The target is a guanylate kinase-like domain-containing protein.

Target sequence: MIIVISGPSGSGKSTLAGLFEVKGFKRIVTSTNRDRRLNDPEGQYYFVPKEEWNDDDYICVTNYGGNKYGIDKGYFDEINKDLNYIVVLDEAGLKELKEYYDNVYGFYLNVVEKTCRERMAQRGDAADNIEKRIAYDKEHDRFNYLIDDDDLYDQAFFGEDHPSVIMRQIMDYFNNNPDNEETIDEGEEILAMLHKQK

Starting minibinder: MKLVARVAGHIKEKSLDELEEFLMKRGRKSARRLGIDPDELEIKFRKIEKGLDYLEAVNPNGKILTRVEILEIKQ

Structure prediction before any mutation:
């Protein structure tokens, strides 16, 4: 299966994807035609010169700040159905990926603007770049994502939780076993009381 | 009566009926995606530890399809 993580810049998407890699998920690495920076983590992107970029070589093509991002089509010819994959995509990328595969699950990280700004600053991002990313994500309603009527994402989480907690919540979506949770009290009496107090 | 709940990472104040409707709607969507019968879901309240309460949509086998954290019950 393919797990997709989305959320605003500074929401911890890449960190969460890294935890899934440690658990044996294969990370789908996106290609980009933006210039490589000195502080880019190794293996975060496949960097492609702008003059060599052809949209037809990629799926899930997006534009951000005059740069393109996408997944190499040749990578999907090599997808092994017996493996699990993790990828970071935006909303449009997730929607397009679901057109290629049925076994795609999307999860959204809800993180408030203040926390995203703080996380990007702690990471050492320049202040003007932080504000450009915040403005872009604000324009795309990424700080107020409501899952109530949405069919695109399977669940949305409190993305300010520790990434290991979020990963467990995602794993529980597929393999949840309530017998693994410690319970202090039986909730049936509480639920009955709440119904009587309507 | 209103419940203060964390719904998909947002703190909201909702009635019990509104939360149950949300849980059943989202729970049935998840059940269909996972190949589980969407028509057998129940609402349950679960207390894990003091201050960690959930309202859940669960199937007969105890699988949790959707849950919200209950932060406070307002009279």
């Amino acid at each position: 299966m393919i797990i997709v993580i989305s959320g605003p810049s500074g929401s911890g998407k890449s960190t969460l994807a890294g935890l899934f890699e440690v658990k044996g998920f294969k990370r789908i690495v996106t290609s980009t035609n933006r210039d490589r920076r000195l502080n880019d983590p190794e293996g975060q992107y496949y960097f492609v010169p702008k003059e060599e970029w052809n949209d037809d070589d990629y799926i899930c093509v997006t534009n951000y700040g005059g740069n393109k991002y996408g997944i190499d089509k040749g990578y999907f010819d090599e997808i092994n159905k017996d493996l699990n994959y993790i990828v970071v995509l935006d909303e449009a990328g997730l929607k397009e990926l679901k057109e290629y595969y049925d076994n795609v699950y999307g999860f959204y990280l809800n993180v408030v603007e203040k926390t995203c700004r703080e996380r990007m600053a702690q990471r050492g991002d320049a202040a003007d770049n932080i504000e450009k990313r915040i403005a872009y994500d604000k324009e795309h309603d990424r700080f107020n994502y409501l899952i109530d009527d949405d069919d695109l994402y399977d669940q949305a989480f409190f993305g300010e939780d520790h990434p290991s907690v979020i990963m467990r919540q995602i794993m529980d979506y597929f393999n949840n076993n309530p017998d693994n949770e410690e319970t202090i009290d039986e909730g049936e009496e509480i639920l009955a009381m709440l119904h009587k107090q309507k | 009566m209103k419940l203060v709940a964390r719904v998909a990472g947002h703190i909201k104040e909702k009635s019990l009926d509104e939360l149950e409707e949300f849980l059943m709607k989202r729970g049935r969507k998840s059940a269909r995606r996972l190949g589980i019968d969407p028509d057998e879901l129940e609402i349950k309240f679960r207390k894990i530890e003091k201050g960690l309460d959930y309202l859940e949509a669960v199937n007969p086998n105890g699988k949790i399809l959707t849950r919200v954290e209950i932060l406070e019950i307002k009279q």

All structures, and the effects of every sequence change, are computed predictions rather than measurements.

## Variant 1: M1V/K29F/F45Y/R46N

In the starting binder, our first template, M1 rests against target L194 and Q197, and F45 against target G187, I190 and L194. K29 and R46 form salt bridges with target D151 and E181, respectively.

The variant is predicted to bind far more weakly, with no reliable pose. Removing two charge pairs and adding a hydroxyl at a hydrophobic patch could each contribute.

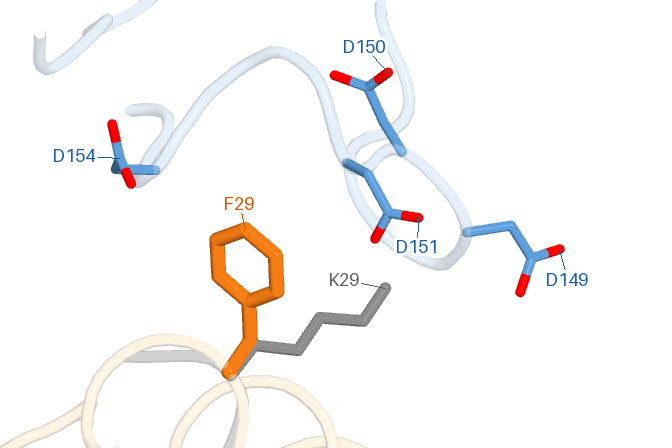
K29F on the template's pose near target D150 and D151, with the old side chain gray, the new one orange and target residues blue. The close-ups each come from a single predicted structure, whose polar contacts are dashed; the text goes by what most predictions agree on, which may be fewer bonds.

## Variant 2: R26K/L34I/E49Y/I64N

Binder R26 hydrogen-bonds to the target backbone at I147, D150, Y153 and D154. L34 lies against target Y105, Y173 and F174, E49 meets target I184, and I64 grazes target E181.

Predicted affinity falls sharply, and the placement becomes uncertain. Isoleucine, branched close to the backbone, may fit the aromatic cluster poorly, but it is not tested alone.

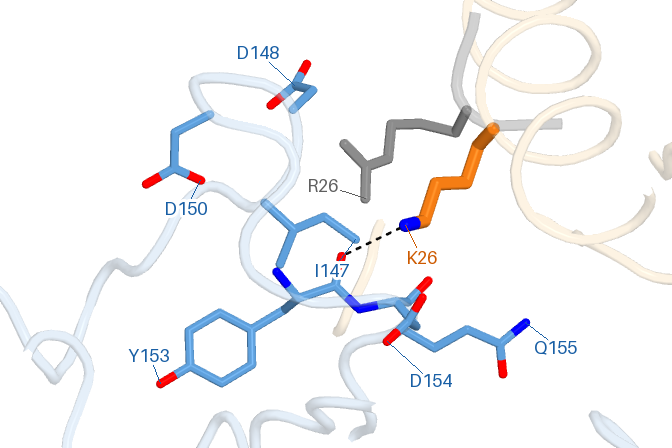
R26K beside target I147, D150, Y153 and D154.

## Variant 3: G9I/L16N/E20M/F45N

Binder L16 contacts target L194 and H195, E20 hydrogen-bonds to that histidine, and F45 covers the same target helix. G9 brushes target N110, F157 and F158.

The model places this variant far below the template, without a dependable pose. Two asparagines probably cover target L194 poorly, and methionine is a weak hydrogen-bonding substitute for glutamate.

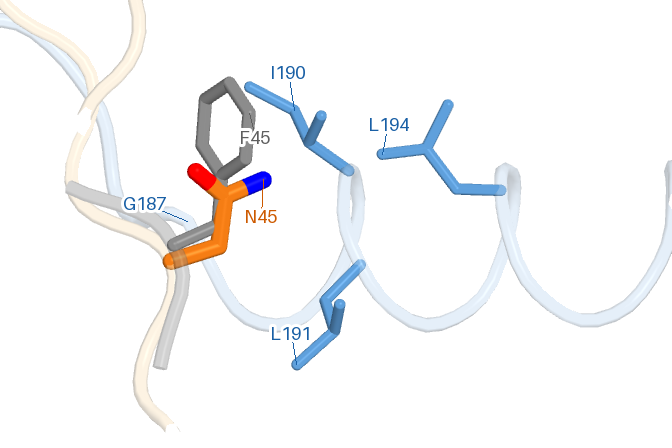
F45N on the template's pose, with target G187, I190 and L194.

## Variant 4: K12R/K44E/E49A/L55I

Binder K12 grazes target L146 and D148, K44 and L55 skim target L191, and E49 sits against target I184.

On this prediction, binding becomes much weaker and no convincing complex forms. These modest contacts do not explain the loss, although K44E does reverse a charge near an acidic target.

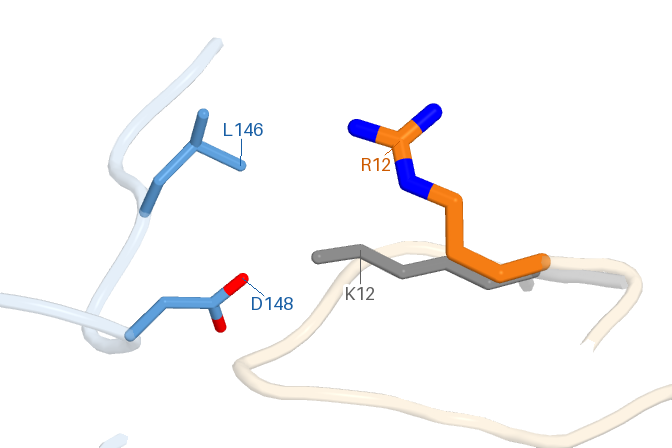
K12R on the template's pose, near target L146 and D148.

## Variant 5: M1Q

The binder's terminal methionine lies against target L194 and Q197.

M1Q outperforms the template in the prediction and replaces it. Glutamine keeps both contacts and adds a hydrogen bond to target Q197, suggesting that this edge suits a long polar side chain. Elsewhere, binder R6 gains a salt bridge to target D161, while binder Q75 loses its bond to target Q197.

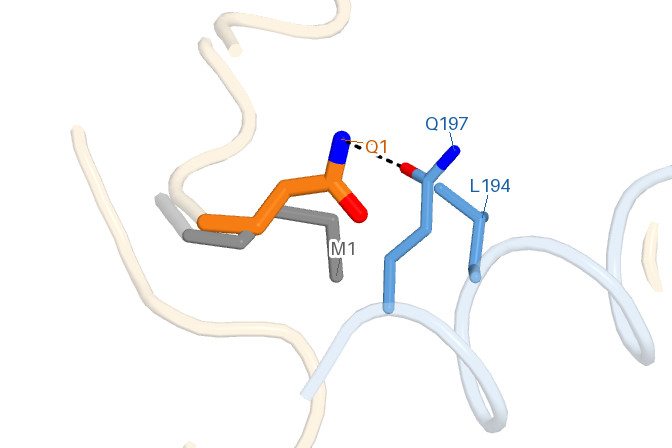
M1Q with target L194 and Q197.

## Variant 6: K44L

Binder K44, on the third strand, only brushes target L191.

The leucine variant is predicted to be a much weaker binder, with no trustworthy pose. So light a contact cannot explain this. The lysine may support the binder's fold or its overall charge balance.

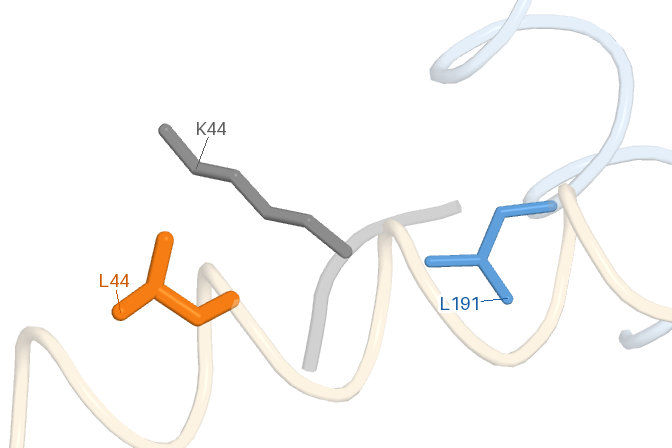
K44L on the template's pose, beside target L191.

## Variant 7: L52K

Binder L52, on the fourth strand, has no lasting contact with the target.

It would seem that L52K lowers predicted affinity. Lysine makes no stable contact either, so the effect is probably indirect. Among other changes, the salt bridge from binder R6 to target D161 disappears.

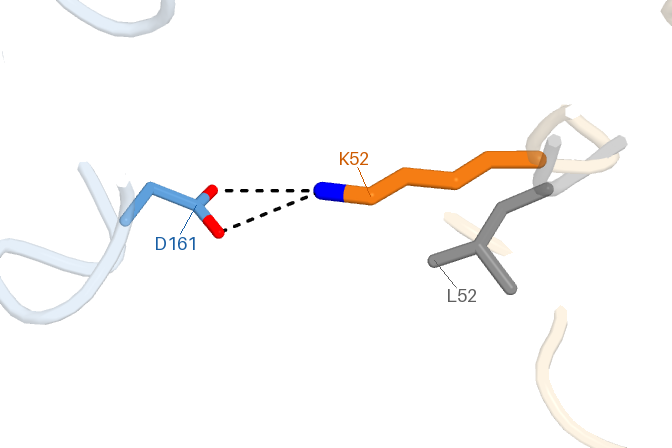
L52K with target D161.

## Variant 8: R6K/K12R/R26Q/I48L

Binder R6 contacts target F158 and pairs with target D161, while R26 holds the backbone of the target loop from I147 to D154. K12 grazes target L146 and D148, and I48 grazes target E181 to T183.

The model places this variant above the template, and all four substitutions carry forward. K6 preserves the arginine's contacts, R12 remains peripheral, and L48 settles against target T183. Q26 gives up the backbone bonds, but binder K29 trades its salt bridge for one such bond, to target Y153. Binder I11 also reaches target F158. The added packing may offset the losses, though no single substitution can be credited.

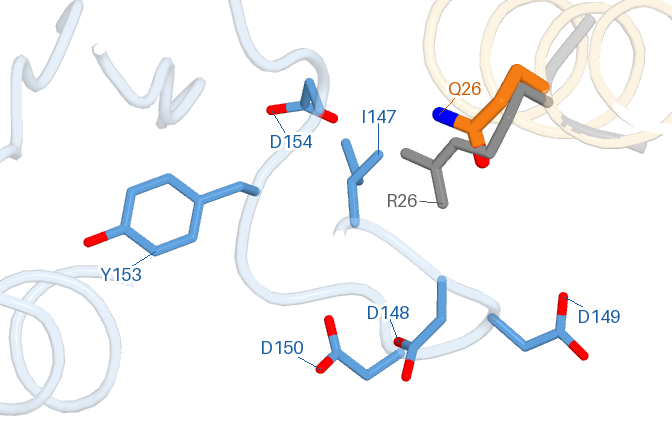
R26Q beside target I147, D148, D150, Y153 and D154.

## Variant 9: R28K/R33K/E40S/E49K

Binder R33 pairs with target D154, bonds to the backbone of target V104 and lies against target Y105, close to the like-charged target K98. E49 contacts target E182 and I184. R28 and E40 have no regular partners.

Binding is predicted to be far weaker. Yet K33 keeps the arginine's partners, and K49 keeps its contacts while removing a repulsion with target E182. The contacts leave this result unexplained.

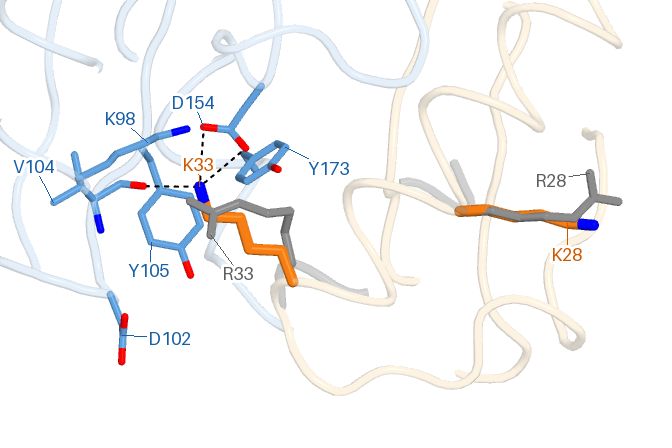
R33K and R28K, with target K98, V104, Y105 and D154.

## Variant 10: A8K/D17E/K44A/Q75L

Binder A8 sits against target I147, and its backbone bonds to target N110. D17 pairs with target K198, K44 skims target L191, and Q75 has no consistent partner.

The variant badly underperforms the template in the prediction and finds no reliable pose. Lysine may crowd the space alanine occupies, and losing K44 is already costly alone.

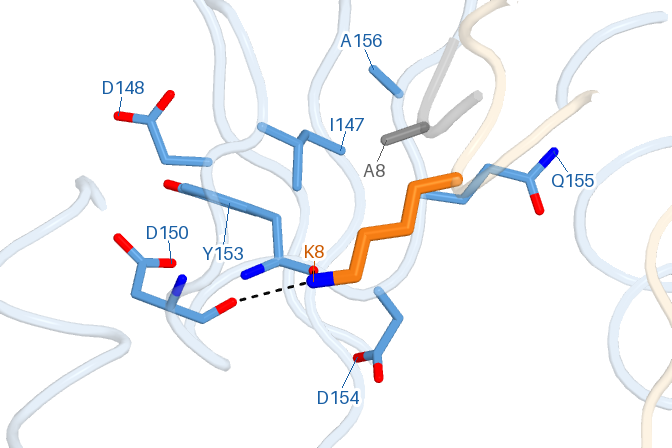
A8K near target I147, D154 and A156.

## Variant 11: F22M/Q26R/K44R/K63V

Binder F22 rests on target I147, Q26 brushes the same loop, and K44 grazes target L191. K63 hydrogen-bonds to the target backbone at D172, Y173 and N175.

This is predicted to be a far weaker binder, of uncertain placement. Valine cannot supply lysine's side-chain hydrogen bonds, which is one plausible cause among four changes.

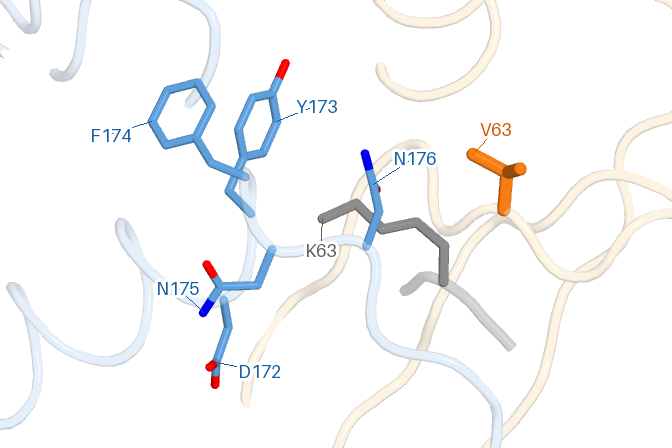
K63V beside target D172, Y173, N175 and N176.

## Variant 12: R12L

Binder R12 lightly contacts target N144 and L146.

R12L appears to leave predicted affinity about where it was, and the template stays. Leucine makes no lasting contact, so the arginine probably contributes little.

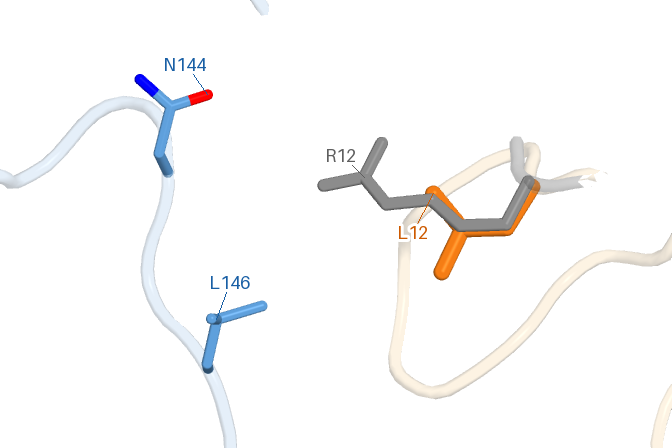
R12L near target N144 and L146.

## Variant 13: S15T/R28K/L52K/D53N

None of these four binder residues has a persistent target contact.

The model places the variant above the template, and it becomes the new template. The replacements also stay off the interface, so contacts do not explain the gain. A more positive net charge or a better-supported fold may help. Notice that L52K alone lowers predicted affinity in variant 7, so its companions or the changed background evidently matter.

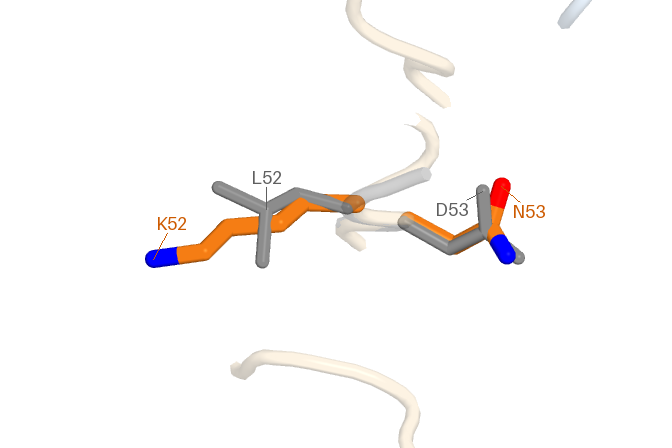
L52K and D53N, with no target residue near enough to draw.

## Variant 14: K25F/F45H/G62A/K63Q

Binder F45 covers target G187, I190 and L194, and K63 bonds to the backbone of target Y173. K25 grazes target D148, and G62 grazes target P178.

On this prediction, binding weakens greatly and no pose is dependable. Histidine, like tyrosine and asparagine before it, may be too polar for position 45, though each arrives with other substitutions.

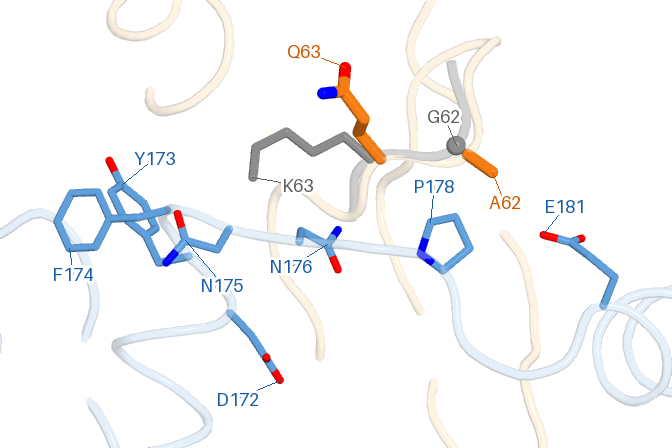
K63Q and G62A on the template's pose, near target Y173, N176 and P178.

## Variant 15: Q26N/K44R/L48Q/I73L

Binder I73 lies against target L194. Q26 brushes target I147 and D148, K44 target L191, and L48 target D179 and T183.

The variant falls far short of the template in predicted binding, and its pose shifts. N26 now bonds to target Q155 and A156, and L73 moves to target I190. Binder K6 loses target F158 and D161 to binder H10, and binder A8 loses target N110. The new contacts apparently do not compensate for the old arrangement.

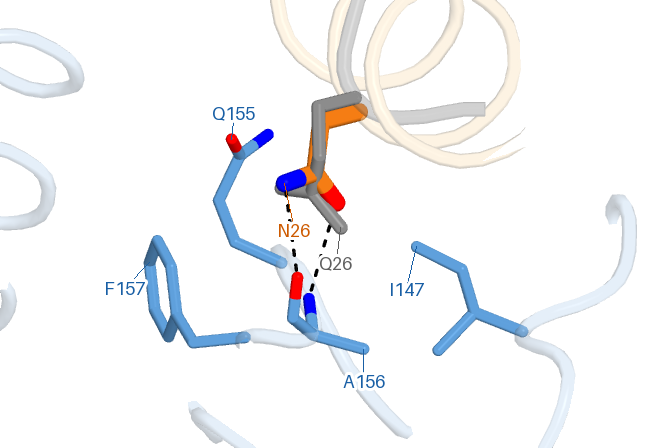
Q26N with the old binder laid onto the new pose, near target Q155 and A156.

## Variant 16: Q1E/K29P/I43G/T66V

Binder K29 bonds to the target backbone at D150 and Y153, and Q1 meets target Q197. I43 grazes target L191, and T66 grazes target Q155.

The prediction is a much weaker binder without a credible pose. Proline removes the lysine's bonds and may break the helix, while glycine may loosen the third strand.

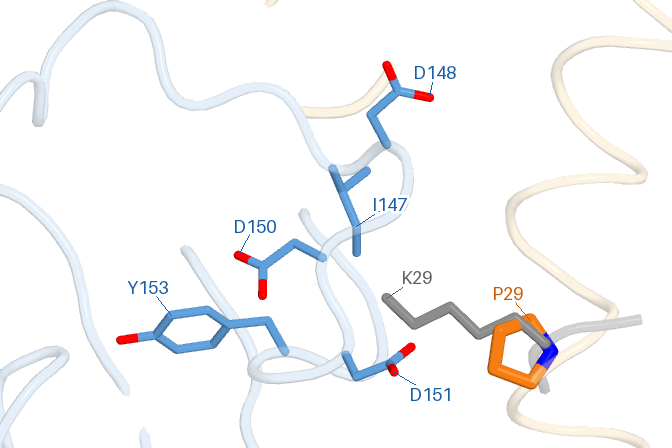
K29P on the template's pose, beside target D150, D151 and Y153.

## Variant 17: K6Q/H10D/D17T/G62S

Binder K6 and D17 form salt bridges with target D161 and K198, respectively. H10 hydrogen-bonds to target N110 and the backbone of target Y145, and G62 skims target P178.

Predicted affinity drops steeply. Q6 still reaches target F158, but both salt bridges vanish, D10 and S62 have no lasting contacts, and binder I11 leaves target F158. These combined losses probably account for the decline.

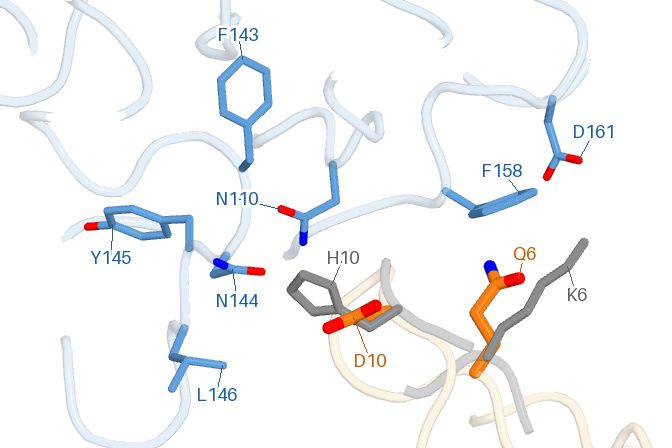
H10D and K6Q, with target N110, Y145, F158 and D161.

## Variant 18: Y54F

Binder Y54 has no consistent target partner.

The model places Y54F about level with the template, which is retained. Phenylalanine also stays off the interface, suggesting that the hydroxyl is dispensable.

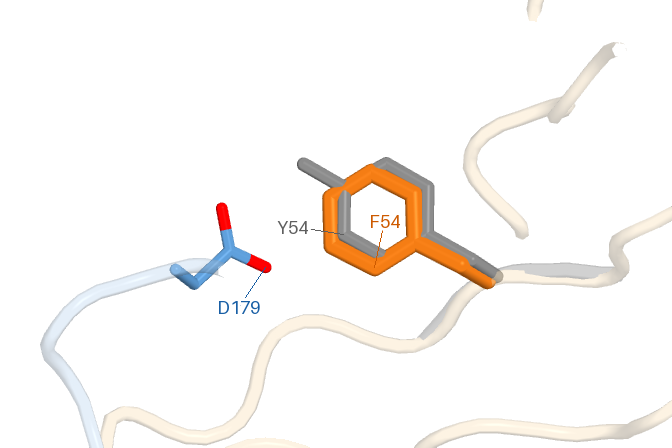
Y54F with target D179.

## What the target favors

The best design is variant 13, which also carries the substitutions of variants 5 and 8. It is predicted to bind far better than the start, with a confidently modelled interface.

Final sequence: QKLVAKVAGHIREKTLDELEEFLMKQGKKSARRLGIDPDELEIKFRKLEKGKNYLEAVNPNGKILTRVEILEIKQ

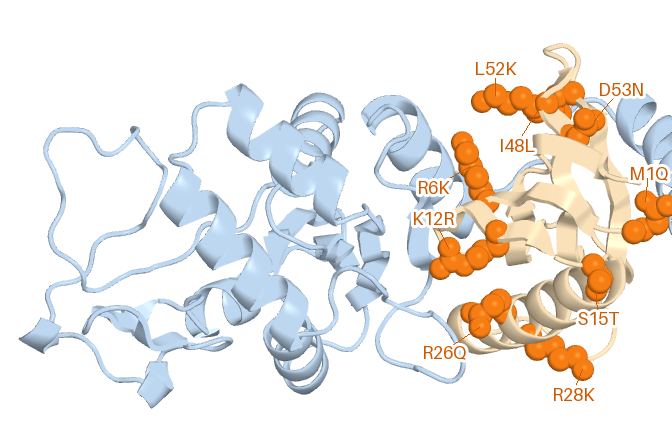
The final complex, with the target pale blue, the binder pale orange and side chains that differ from the start as orange spheres.

The predictions favor hydrophobic binder residues L16, F45 and I73 around target L194, with glutamine at position 1 beside target Q197. Binder F22 and a small A8 cover target I147, I11 meets target F158, and L34 meets target Y173 and F174.

Around these patches, the favored design pairs binder K6, D17, R33 and K47 with target D161, K198, D154 and E186, respectively. Binder K29 and K63 donate hydrogen bonds to the target backbone, H10 bonds to target N110 and Y145, and E20 to target H195. Binder positions 12 and 54 tolerate the single changes tried.

The predictions argue against replacing binder K44, despite its slight contact. More tentatively, since the evidence comes from grouped substitutions, they disfavor polar residues at positions 16 and 45, loss of the salt bridges or backbone-binding lysines, and proline within the helix.